The target is a polymorphic toxin type 50 domain-containing protein from Enterococcus.

Target sequence, possibly a single domain: MKDFRYDNKYDNIRSKINAEKFNRHIRGTKEYEAYLARGTRTGQAPSYLTISAKKAQQLISENVKDFNIAKQRIDFGSNIGYYVDQKTGKTQATTVGVVHVSKTGIHIVPTRPRGG

Starting nanobody, numbered sequentially rather than by an antibody scheme: QLQLVESGGGLVQPGGSLRLSCEASGFTFEEQIMYWYRQAPGKQRELVAFIIPGDITAYADSVKGRFTISRDNAKNTVYLQMNSLRPEDTAIYYCAKRLDTPDGISDYWGKGTPVTVSS

Every structure and binding outcome here comes from computation, not experiment.

What happens with phenylalanine in place of Ile52 and aspartate in place of Ile105? In the starting nanobody, the first baseline, these isoleucines rest against the target's Ala45 and Lys87, respectively.

Prediction: The mutant is expected to bind far worse, and no reliable complex emerges. The ring may be too bulky, or aspartate may sacrifice nonpolar contact with the lysine, but the effects cannot be separated.

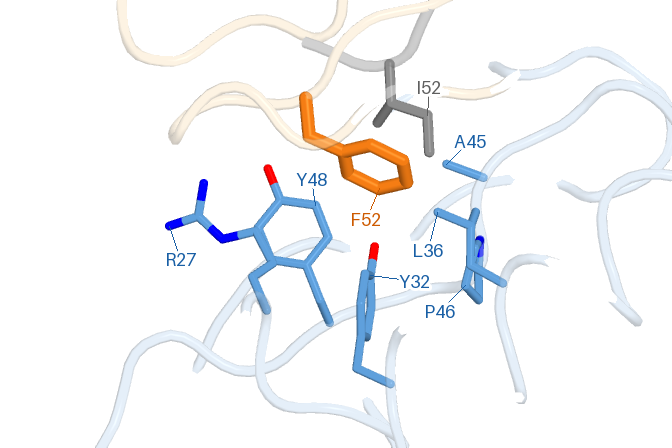
Phenylalanine (orange) in place of Ile52 (gray), with target residues including Ala45 and Tyr48 in blue. Throughout, dashed lines are the polar contacts of just the one model drawn; some don't hold up in repeat predictions, and the text doesn't count them.

Does leucine in place of Ile56, with isoleucine in place of Leu99, make a difference? Ile56 in CDR2 meets the target's Arg27 and Tyr32, while Leu99 in CDR3 only grazes target Lys87.

Prediction: These edits impair modelled binding. Leu56 keeps both partners and adds target Leu36, while Ile99 makes no lasting contact, so the contacts do not explain the loss.

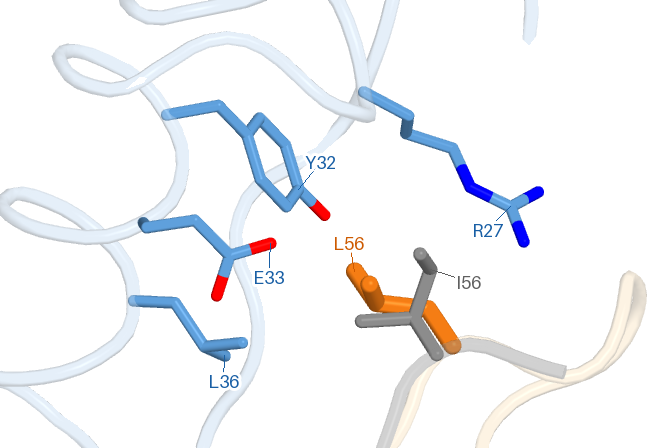
Leucine in place of Ile56, beside the target's Arg27, Tyr32 and Leu36.

How does CDR1 respond to aspartate in place of Glu31 and tyrosine in place of Ile33? Glu31 forms a salt bridge with target Lys90 and hydrogen bonds with target Thr91, and Ile33 pairs backbone to backbone with target Gly89.

Prediction: The computed complex is greatly destabilized, its arrangement uncertain. Either a shorter acid or a bulky ring could disturb the pairing with this target strand.

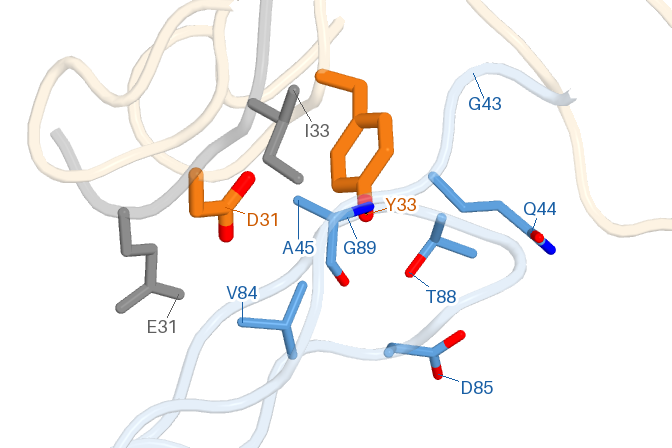
Tyrosine in place of Ile33 and aspartate in place of Glu31, with the target's Val84, Thr88 and Gly89.

What about histidine in place of Arg98? This CDR3 arginine lies against the target's Thr88 and hydrogen-bonds to the backbone of its Thr42 and Gln86.

Prediction: Much worse binding is expected, with no dependable pose. Histidine is probably too short to bridge the two target loops.

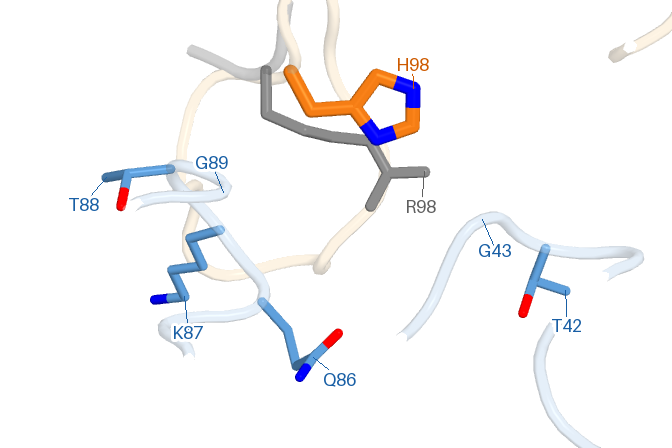
Histidine in place of Arg98, laid onto the baseline's pose near target Thr42, Gln86 and Thr88.

How does a larger ring fare between those same loops, with tyrosine in place of Arg98?

Prediction: This edit severely impairs modelled binding and leaves the pose unresolved. A single hydroxyl likely cannot replace arginine's several hydrogen bond donors.

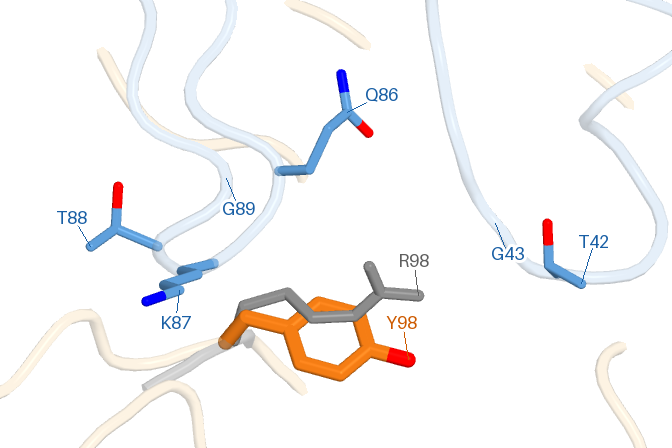
Tyrosine in place of Arg98, laid onto the baseline's pose near target Thr42, Gln86 and Thr88.

What follows from phenylalanine in place of Ala58? This CDR2 alanine sits against the target's helical residues Leu36 and Thr40.

Prediction: The mutant is computed to bind far worse and cannot be placed with confidence. A space that suits a methyl group may have no room for a ring.

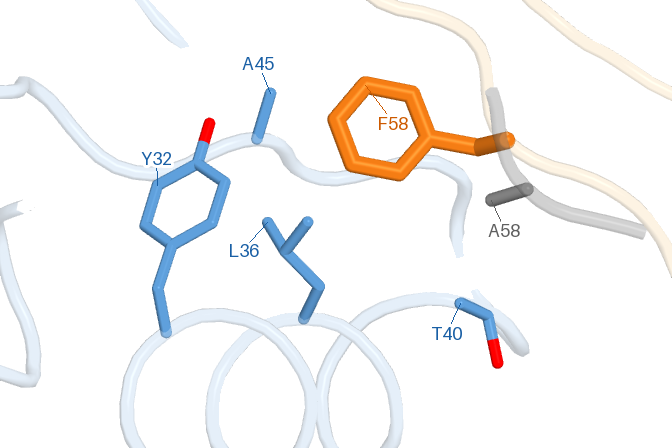
Phenylalanine in place of Ala58, with the target's Tyr32, Leu36 and Thr40.

Next door, what does proline in place of Tyr59 do? The tyrosine only brushes target Thr40.

Prediction: Expected binding is about the same, and the starting design remains the baseline. Proline keeps that faint touch, and the nanobody's Arg98 adds a hydrogen bond to the backbone of target Gly43. The tyrosine ring apparently contributes little.

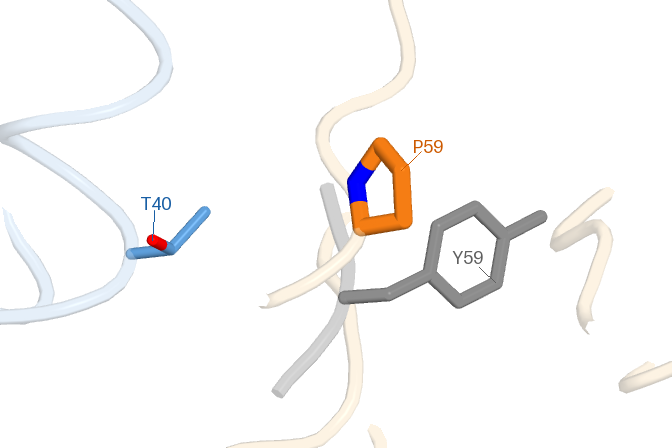
Proline in place of Tyr59, near target Thr40.

What comes of glutamine in place of Glu31 together with histidine in place of Tyr35? Glu31 pairs with target Lys90, while Tyr35 leans on target Gly43 and hydrogen-bonds to its backbone.

Prediction: The pair strongly destabilizes the modelled complex, leaving no trustworthy pose. Glutamine lacks the charge for a salt bridge and histidine may fall short of the glycine, so either could be responsible.

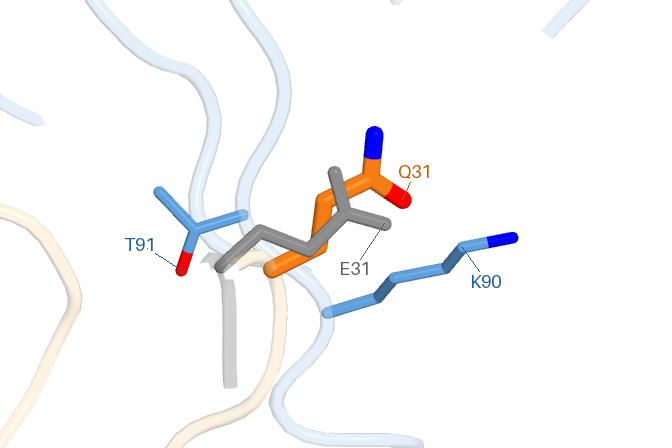
Glutamine in place of Glu31, with the target's Lys90 and Thr91.

What if a nonpolar side chain, leucine in place of Arg98, faces the target's Thr42, Gln86 and Thr88?

Prediction: Computed binding is far worse, with no settled pose. As with histidine and tyrosine, the likely cause is losing arginine's reach and its hydrogen bonds to the target backbone.

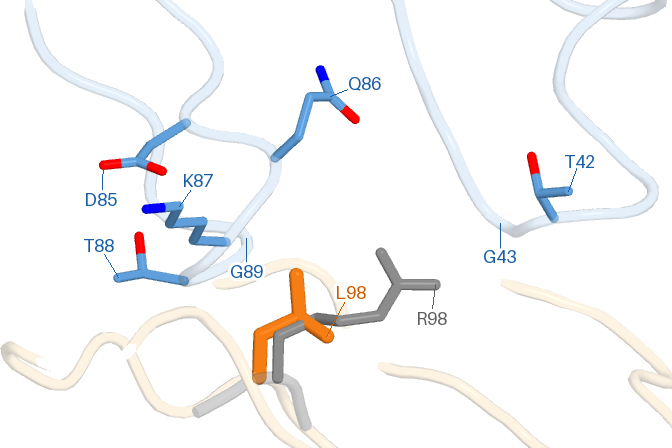
Leucine in place of Arg98, laid onto the baseline's pose near target Thr42, Gln86 and Thr88.

How does arginine in place of Pro53 compare? This CDR2 proline rests on Thr91 in a target strand.

Prediction: The mutant is expected to bind far better and becomes the baseline. Arg53 keeps that contact, hydrogen-bonds to the threonine and reaches target Tyr82. A long side chain with a polar tip seems to suit this surface. Elsewhere, the nanobody's Phe50, Ile56 and Arg98 gain contacts with the target's Gly39, Leu36 and Gly43, respectively.

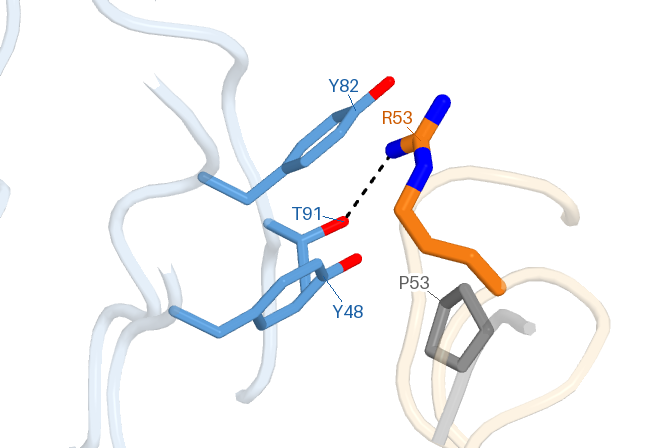
Arginine in place of Pro53, with the target's Tyr48, Tyr82 and Thr91.

With Arg53 carried forward, what does glutamine in place of Pro102 do? This CDR3 proline has no consistent partner on the target.

Prediction: Modelled binding is essentially unchanged, and the edit is not kept. Glutamine finds no partner either, suggesting that the position lies outside the interface.

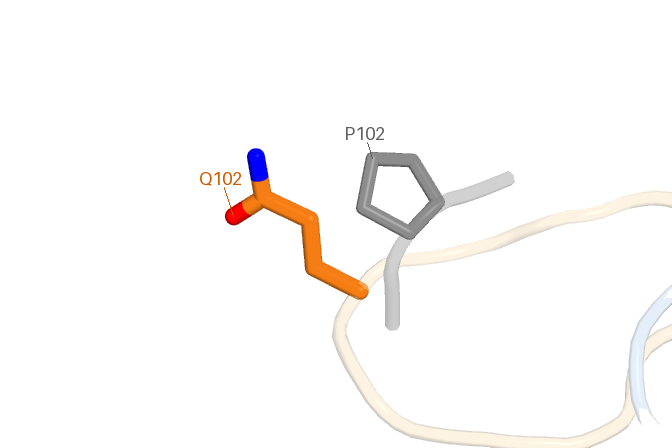
Glutamine in place of Pro102, with no target residue close enough to draw.

And tryptophan in place of Gly104, another CDR3 residue without a lasting target contact?

Prediction: The computed complex is about as stable as before, so the baseline stands. Tryptophan merely skims target Lys87. The nanobody's Ala58 gains some packing while its Glu31, Leu47 and Phe50 lose some, apparently to little net effect.

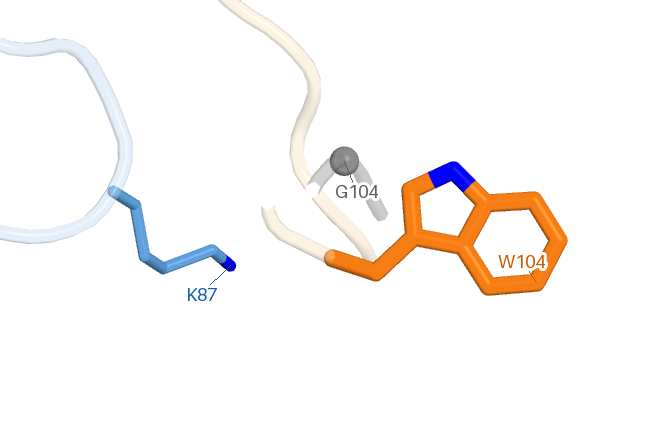
Tryptophan in place of Gly104, near target Lys87.

What results from glutamine in place of Gly54 and leucine in place of Thr57? In CDR2, Gly54 has no regular target contact and Thr57 only grazes target Leu36.

Prediction: Together they improve modelled binding, and both join the baseline. Neither new side chain engages the target more than the old one did. However, the nanobody's Ile52 trades target Ala45 for Tyr48 and Thr91, and its Asp55 settles against target Arg27, while its Phe50 and Arg53 lose some packing. The benefit may come from a shift in the loop, and neither edit can be credited alone.

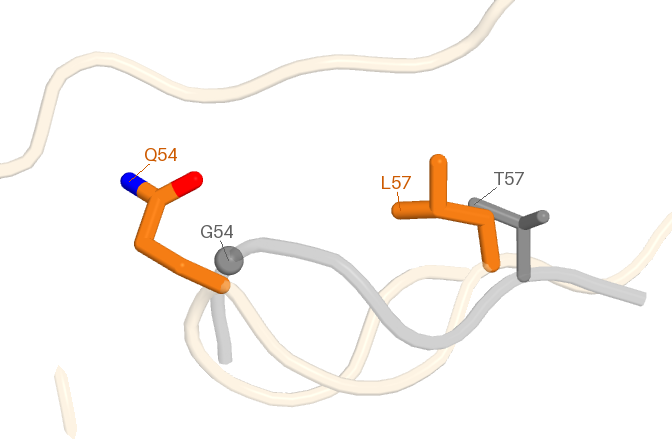
Leucine in place of Thr57 and glutamine in place of Gly54, with no target residue close enough to draw.

What about arginine in place of Ile33 and phenylalanine in place of Asp55? Ile33 lies on target Gly89, while Asp55 makes a salt bridge with target Arg27 and a hydrogen bond with target Tyr48.

Prediction: Far worse binding is expected, and no convincing pose remains. Phenylalanine cannot make aspartate's polar bonds, and arginine may crowd the target strand. Either could account for the loss.

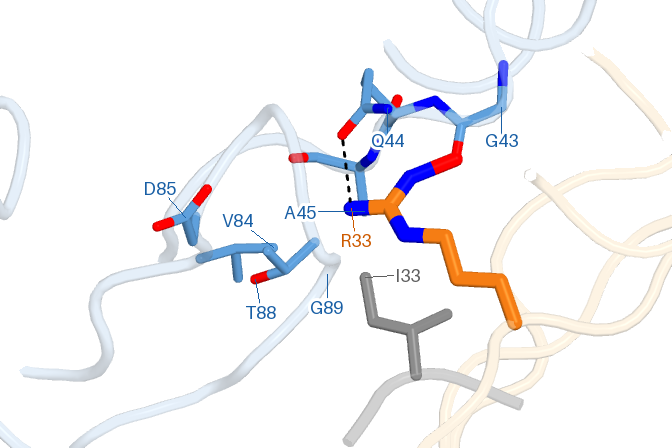
Arginine in place of Ile33, with the target's Val84, Thr88 and Gly89.

Does tyrosine in place of Gln32 matter? In the baseline, this CDR1 glutamine hydrogen-bonds to the backbone of the target's Thr88 and Gly89.

Prediction: Computed binding holds roughly level, and glutamine stays. Tyr32 gives up those bonds to lie against target Lys90, and the nanobody's Leu47 and Ile52 lose some packing. The new contact may offset the losses.

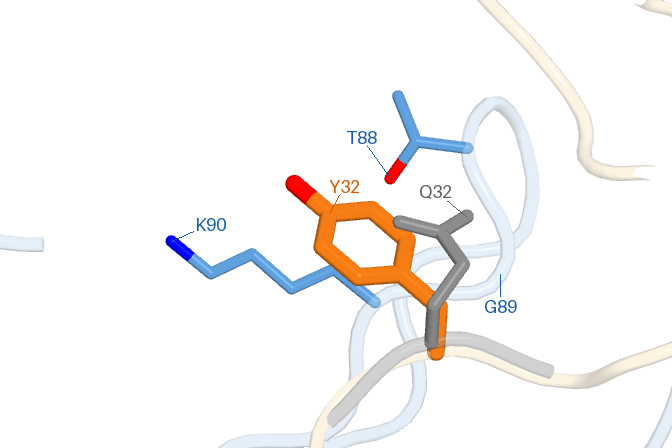
Tyrosine in place of Gln32, with the target's Thr88, Gly89 and Lys90.

What happens with tyrosine in place of Asp107, a CDR3 residue with no persistent target contact?

Prediction: The edit stabilizes the modelled complex and is kept. Tyr107 just brushes target Thr42, and the nanobody's Thr101 gains a backbone hydrogen bond to target Lys87. Its Gln32 loses its hydrogen bonds to the target, and its Phe50 leaves target Leu36. The gain may be indirect, through the way CDR3 sits.

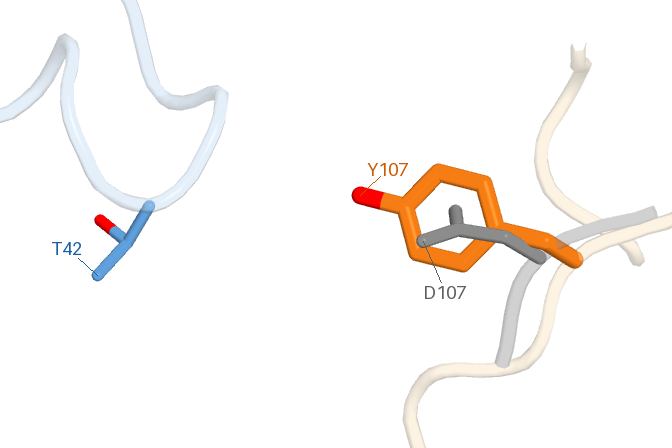
Tyrosine in place of Asp107, near target Thr42.

The best design of the series carries Arg53, Gln54, Leu57 and Tyr107. It has a confidently modelled interface and is predicted to bind far better than the start.

Its sequence: QLQLVESGGGLVQPGGSLRLSCEASGFTFEEQIMYWYRQAPGKQRELVAFIIRQDILAYADSVKGRFTISRDNAKNTVYLQMNSLRPEDTAIYYCAKRLDTPDGISYYWGKGTPVTVSS

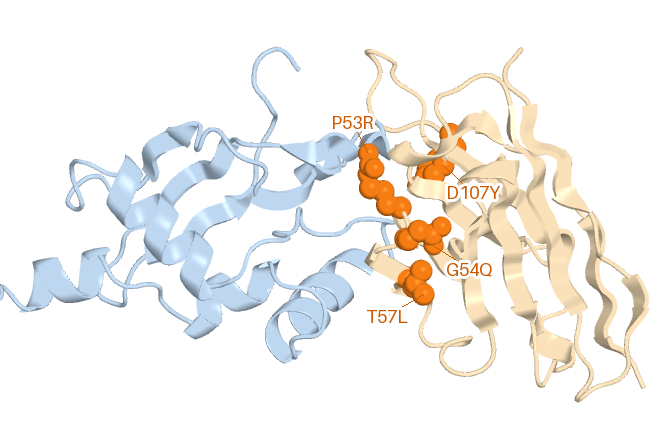
The whole final complex, with the target pale blue, the nanobody pale orange and the side chains that differ from the start as orange spheres.

The predictions favor a binder that hydrogen-bonds to this target's exposed backbone. Arg98 links the target loops at Thr42 and Gln86, Tyr35 reaches target Gly43, and Glu31 and Ile33 pair with the target strand from Gly89 to Thr91, the glutamate also meeting the charge of target Lys90. Of these, only Arg98 is tested alone.

In CDR2, they favor arginine at 53 against the target's Tyr82 and Thr91, and a small side chain at 58. The best design also keeps an acid at 55 for target Arg27 and nonpolar packing from Phe50, Ile52 and Ile56. At the margins, Tyr107 and the pair of Gln54 and Leu57 are favored despite little direct contact, while the edits tried at 32, 59, 102 and 104 change little.

The predictions argue against replacing Arg98 or putting a large ring at 58. Less certainly, since the evidence comes from paired edits, they also discourage bulky residues at 33 and 52 and changes to the binder's polar contacts at 31, 35 and 55.